Engineer: The target is a Knr4/Smi1-like domain-containing protein from Niastella, possibly just one domain of it, and the binder is a 75-residue minibinder.

Target sequence: MNFLNESYLKFQFIYPPEYIRIVELGLVNIQPWEILVDDRVKLRYEGLKSRYPERKLIPFAQRRDCDDVACWDLNNEGKLIIIHDYASVGYELVKEYNTFWDWFRDAIDDMVNFINDDIE

Starting binder: MDFFEEEALVIFRFMEMRGEYREQNRPYRRRLRRELYRNGERLPRSRRYPMSPEDEEEMRELRRLIREFLRRLPQ

A model of the two together, with the target as the first chain:
């Protein structure tokens, strides 16, 4: 699994060790959330950069049931935010989290309550 | 962060059990959905393939263990 790196980004970004550990454990498809790596994280990164040019975002997870994307906001000290992608500029901010673990708690709670028995 | 290996296994078991019941129910849900839709009724979720009491108990324990894990995560 490949993360965004300095060669691709043209600036340094260090992934939180907590996130690295979750990915190493294989907790990458915790519906409705899924972890973004490889070409999919590159594609989302470029899309967010194009759609929200005044933001500087590192996406790391996305929802499969809507257009929400979890990102680190590099214009705000790497704060973890949820962006409703494709929203009009200025209307995309959904939620902010203080720590990765605060988001992870919500993500796993959503997974436990998620009913996906109509995936046909 | 080796602490999380056991907790990850609990989460994987929970997802495995939920996925297993969905696959077993898939053909039954399709047939029953067609029948009820012709009659103007919605298909009740609980009637498709009820979980055994033993499996329901295991699912409750897995949820409890997951919630315990979430409580232990750093603030």
């Amino acid at each position: 699994m490949n993360f965004l790196n300095e060669s691709y980004l043209k600036f340094q970004f260090i992934y939180p060790p907590e996130y690295i550990r979750i990915v190493e454990l294989g907790l990458v498809n915790i519906q409705p959330w899924e972890i973004l790596v490889d070409d999919r994280v590159k594609l989302r990164y470029e899309g967010l950069k194009s759609r929200y040019p005044e933001r500087k975002l590192i996406p790391f997870a996305q929802r499969r049931d809507c257009d929400d994307v979890a990102c680190w906001d590099l214009n705000n000290e790497g704060k973890l935010i949820i962006i409703h992608d494709y929203a009009s500029v200025g209307y995309e901010l959904v939620k902010e989290y203080n720590t990765f673990w605060d988001w992870f708690r919500d993500a796993i709670d959503d997974m436990v309550n998620f009913i996906n028995d109509d995936i046909e | 962060m080796d602490f999380f290996e056991e907790e990850a296994l609990v989460i994987f078991r929970f997802m495995e059990m939920r996925g297993e019941y969905r696959e077993q129910n898939r053909p039954y849900r399709r047939r029953l959905r067609r029948e009820l839709y012709r009659n103007g009724e919605r298909l009740p979720r609980s009637r498709r393939y009820p979980m055994s009491p033993e499996d329901e108990e295991e699912m409750r324990e897995l949820r409890r263990l997951i919630r315990e894990f979430l409580r232990r995560l750093p603030q």

What does the site look like?

Analyst: It is largely helical, with a nonpolar patch formed by the target's L25, L27, W101, F104, I108, M111 and V112. Its R21, R105, D117 and D118 add charge around that patch. The binder presents two helices and both terminal loops. All structures and outcomes here are computed, with no binding measured.

Engineer: What does R30H/L73I do to the starting binder?

Analyst: Predicted affinity decreases, so the start remains the baseline. Position 30, in helix 1, has no steady contact either way. L73, in the C-terminal loop, rests on the target's W101, F104 and R105, and its backbone hydrogen-bonds to R105. Isoleucine keeps only the aromatic contacts. Branching near the backbone may fit poorly here, though the two substitutions aren't separated.

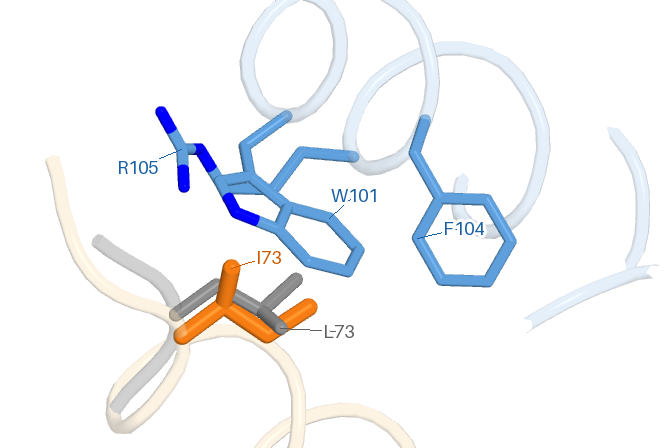
L73I beside the target's W101, F104 and R105, with the old side chain gray, the new one orange and target residues blue. Here and below, any dashes link polar atoms that lie close in one sampled model; the description keeps to bonds found in a majority of the models.

Engineer: And M15L/F69W?

Analyst: Predicted affinity increases greatly, and this variant becomes the baseline. Position 15 in helix 1 still touches the target's M111, and position 69 in helix 2 still touches its F104. Leucine is less flexible than methionine and tryptophan offers a broader ring, so either might fit more snugly. Neither can be credited alone.

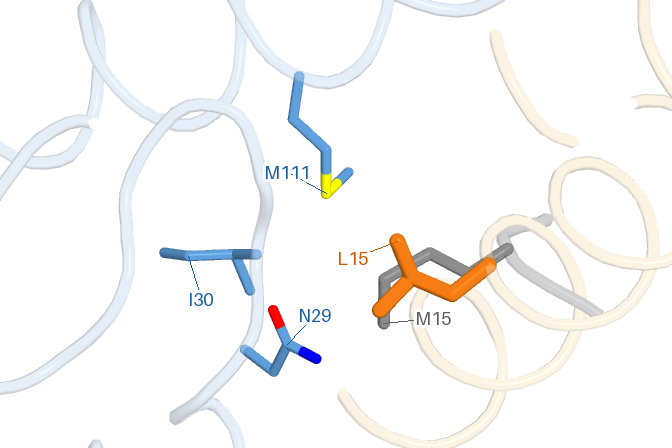
M15L with the target's N29, I30 and M111.

Engineer: How does I11L/R22D compare with that?

Analyst: It brings a large decrease in predicted affinity. Both positions are in helix 1. Leucine keeps isoleucine's contacts with the target's L27, I108 and M111. R22 hydrogen-bonds to the target's Q31 and D117 backbone, whereas aspartate bonds to N116 instead. A negative charge near this acidic stretch may be unfavorable, but the altered shape at 11 could matter too.

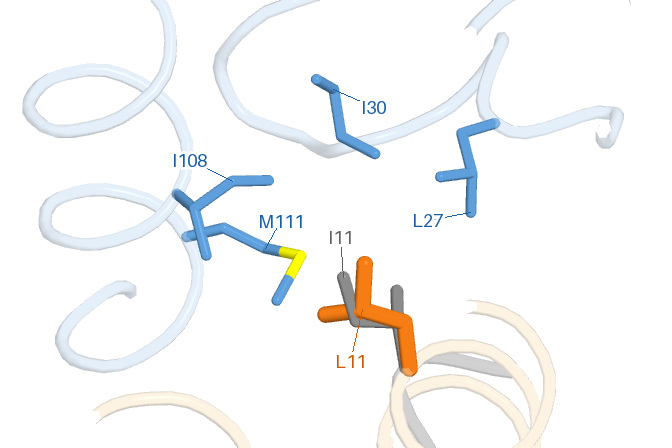
I11L among the target's L27, I30, I108 and M111.

Engineer: What about F14N/R26L, also in helix 1?

Analyst: Predicted affinity decreases sharply, and no reliable binding arrangement emerges. In the baseline, F14 lies against the target's M111 and V112, while R26 only grazes its I119. Replacing a large nonpolar ring with a small polar amide seems the likelier cause, though this pair can't establish it.

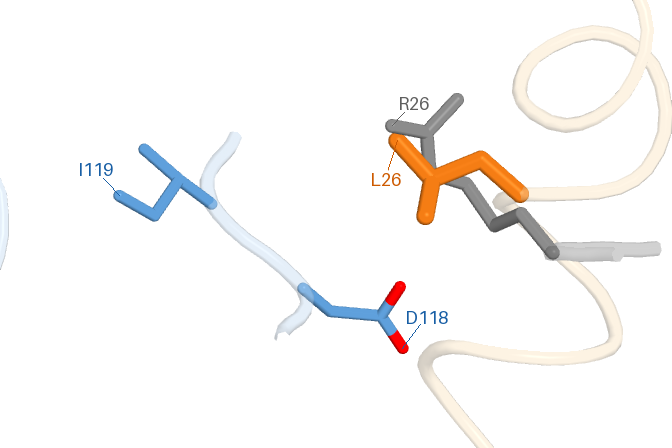
R26L near the target's D118 and I119, with the variant overlaid on the baseline pose.

Engineer: What happens with P74R?

Analyst: There is a large decrease in predicted affinity. P74, in the C-terminal loop, sits against the target's W101 and accepts a backbone hydrogen bond from R105. Arginine merely brushes the target's D102 and R105. Proline's ring restricts the backbone, which may hold the loop in position for both contacts.

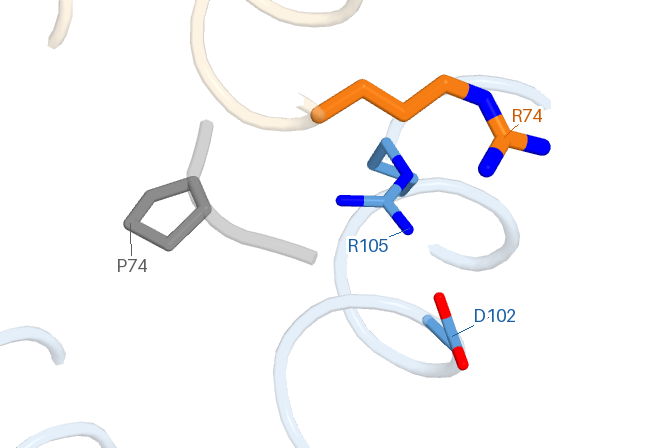
P74R near the target's D102 and R105, with the baseline binder overlaid on the new pose.

Engineer: And R18Y/L73V?

Analyst: Predicted affinity decreases. R18, in helix 1, hydrogen-bonds to the backbone of the target's Q31 and M111. Tyrosine gives up those bonds for one to D118 and lies against I115, D118 and I119. Valine at 73 retains the W101 contact and the R105 bond, but no longer packs against F104 or R105. The new contacts apparently don't offset the losses, whichever substitution is responsible.

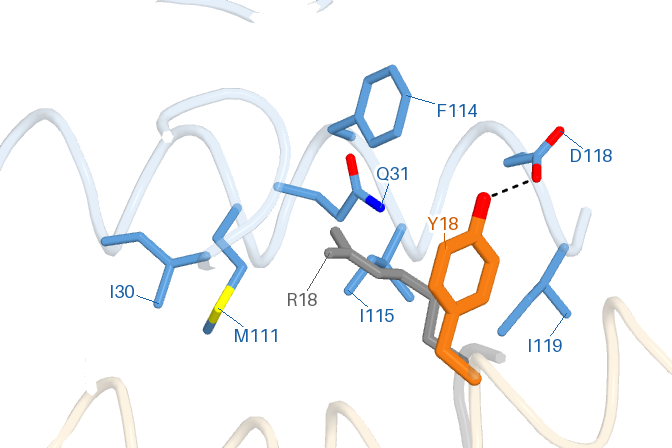
R18Y with the target's I30, Q31, M111, F114, I115, D118 and I119.

Engineer: What does F14M do by itself?

Analyst: Predicted affinity decreases steeply, and the binder can't be placed with confidence. Methionine is nonpolar too, so hydrophobicity alone seems insufficient. The target's M111 and V112 may need phenylalanine's flat, rigid ring.

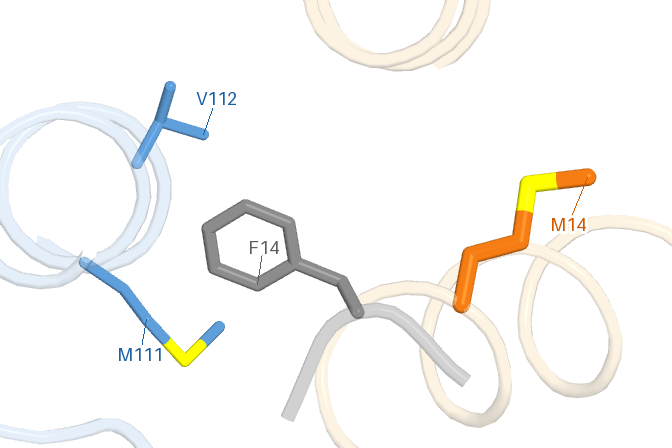
F14M beside the target's M111 and V112.

Engineer: How does P74L fare?

Analyst: The decrease in predicted affinity is large, again without a dependable pose. Leucine could in principle cover the target's W101, but it can't constrain the loop as proline does, which may be the problem.

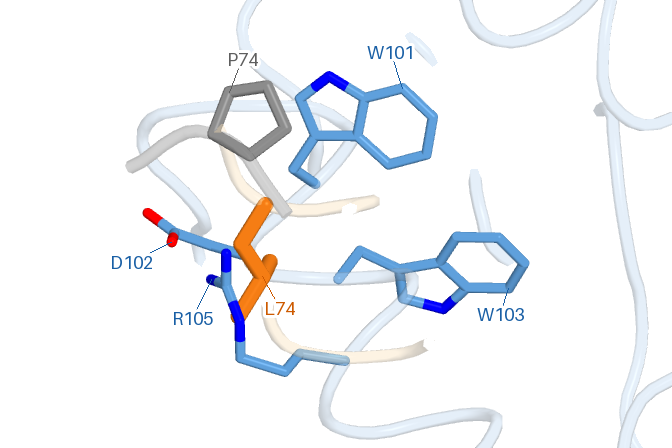
P74L near the target's W101, D102, W103 and R105, with the variant overlaid on the baseline pose.

Engineer: What about F12H?

Analyst: Predicted affinity increases, and the substitution joins M15L/F69W in the baseline. Histidine, in helix 1, keeps phenylalanine's contacts with the target's G26 and L27 and adds a hydrogen bond to the L25 backbone. A ring with polar nitrogens plausibly suits this spot, where a helix ends and leaves backbone groups available. The binder's R22 also gains contact with the target's N116.

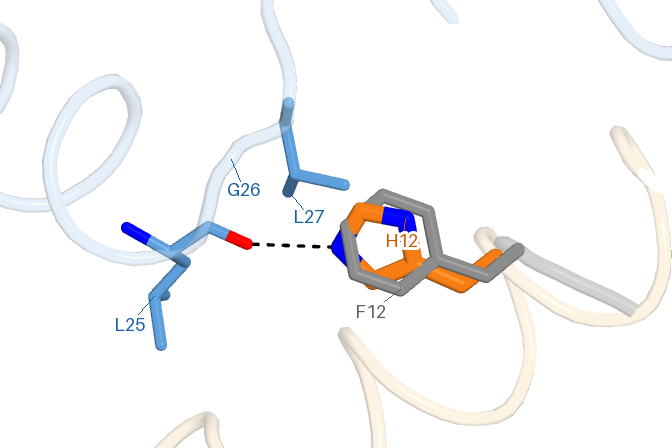
F12H with the target's L25, G26 and L27.

Engineer: And F4N/L15A on that baseline?

Analyst: This pair decreases predicted affinity. F4, in the N-terminal loop, touches the target's W101, while asparagine only skims its R21 and L25. Alanine at 15 scarcely reaches the M111 that leucine covers. The binder's E5 also loses its salt bridge to the target's R21, although D2 gains one. Reduced nonpolar contact at either position could explain the result.

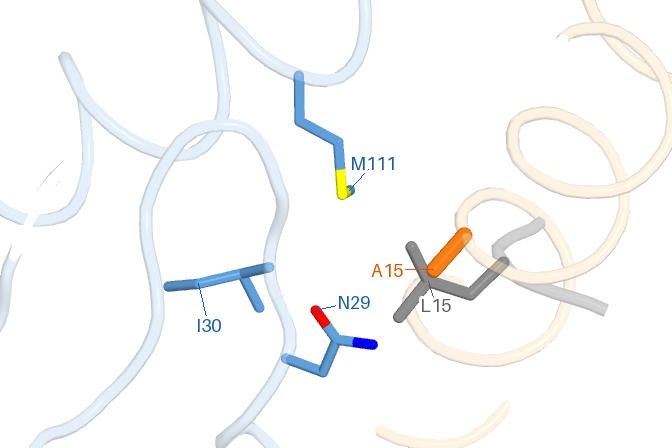
L15A near the target's N29, I30 and M111.

Engineer: What does P74L do now that H12 is present?

Analyst: Once more, predicted affinity decreases greatly. This time there is a pose, with leucine against the target's R105, but proline's W101 contact and backbone bond are gone. The binder's L70 loses its own bond to R105, suggesting a disturbance that spreads into helix 2.

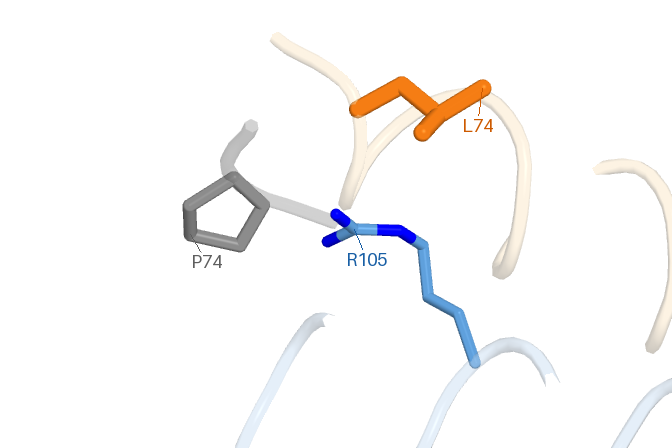
P74L beside the target's R105, with the baseline binder overlaid on the new pose.

Engineer: How about F14R/I66E?

Analyst: Predicted affinity decreases heavily, and the binder adopts a different pose. F14 and helix 2's I66 both meet the target's V112 in the baseline. Arginine at 14 has no stable partner, and glutamate at 66 forms a salt bridge with the target's R64 while lying near the like-charged E34. Two charges probably suit the original nonpolar patch poorly.

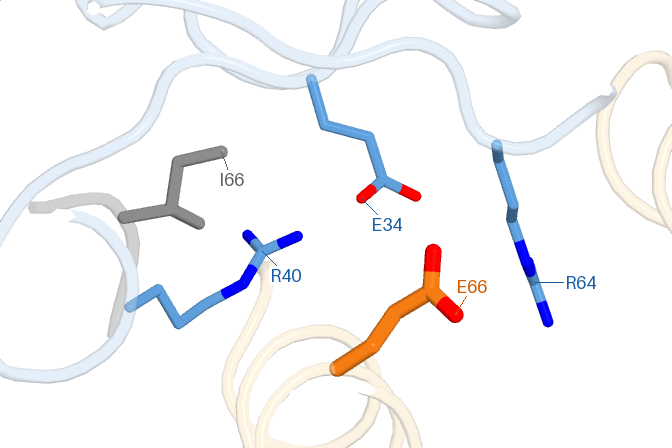
I66E with the target's E34, R40 and R64, with the baseline binder overlaid on the new pose.

Engineer: And P74Y?

Analyst: Predicted affinity decreases, though less than with leucine. Tyrosine leans on the target's R105, but loses the W101 contact and the backbone bond. An aromatic ring against arginine may partly compensate for losing proline's constraint.

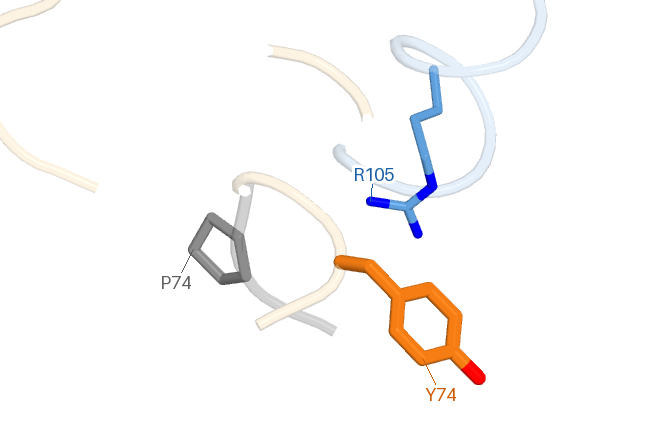
P74Y beside the target's R105, with the baseline binder overlaid on the new pose.

Engineer: What comes of F4L/F14M?

Analyst: A large decrease in predicted affinity follows. Leucine still touches the target's W101, and methionine its M111 and V112. The binder's M1 loses a backbone bond to the target's R21, and R22 loses contact with N116, but that hardly explains the size of the effect. F14M's earlier result makes it the main suspect.

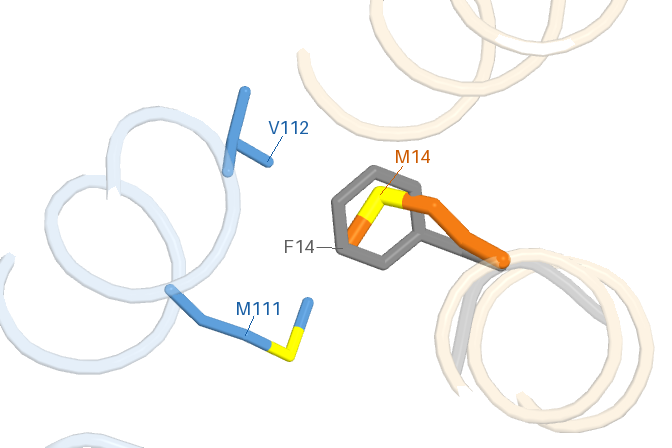
F14M with the target's M111 and V112.

Engineer: What about Q75Y?

Analyst: Predicted affinity is essentially unchanged, so the baseline stays. The C-terminal glutamine makes only glancing contact with the target's T99, D102 and R105, while tyrosine rests on R105. A contact at a presumably mobile chain end may add little.

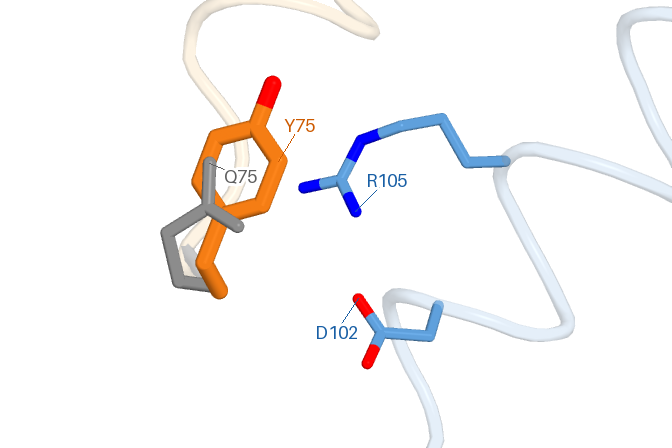
Q75Y near the target's D102 and R105.

Engineer: And A8P/P74E?

Analyst: Predicted affinity decreases by a wide margin. A8 nestles against the target's L25 and L27, while proline keeps only L25 and may distort helix 1. Glutamate at 74 hardly contacts the target's R105 despite their opposite charges, and leaves W101. Either substitution could contribute.

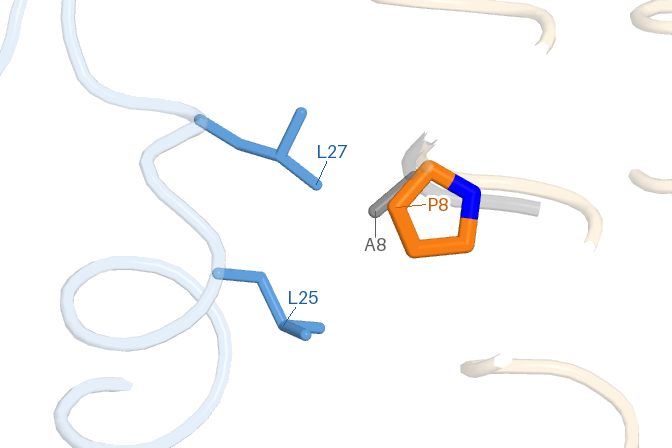
A8P beside the target's L25 and L27.

Engineer: Which design is best overall?

Analyst: The one carrying F12H/M15L/F69W. Its predicted affinity is far above the starting binder's, and its interface is modelled with confidence.

Final binder: MDFFEEEALVIHRFLEMRGEYREQNRPYRRRLRRELYRNGERLPRSRRYPMSPEDEEEMRELRRLIREWLRRLPQ

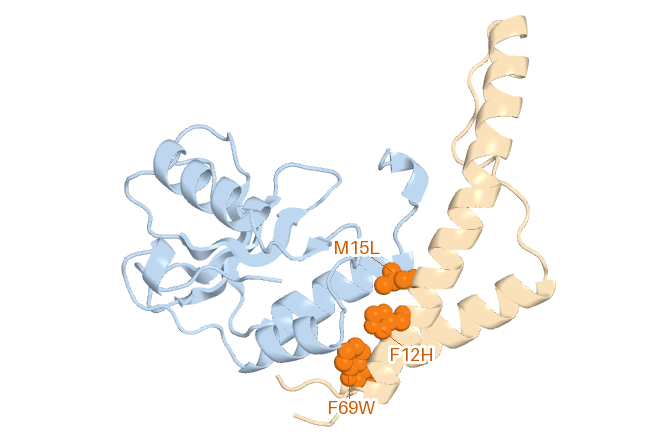
The final complex, with the target pale blue, the binder pale orange and side chains that differ from the start as orange spheres.

Engineer: So what does this target want from a binder?

Analyst: The predictions favor a well-fitted nonpolar core with hydrogen bonds around it. The clearest single-position evidence supports phenylalanine at binder position 14 against the target's M111 and V112, proline at 74 by its W101 and R105, and histidine at 12 bonding to its L25 backbone. Leucine at 15 on M111 and tryptophan at 69 on F104 are favored as a pair.

With less certainty, since they change only in pairs, the predictions favor keeping the binder's F4, A8, I11, I66 and L73 on the nonpolar patch, and R18 and R22 at its polar edge. They disfavor replacing F14 or P74, even with another nonpolar residue, and suggest avoiding charges facing V112, smaller side chains in the core, an acid at 22 and proline within helix 1.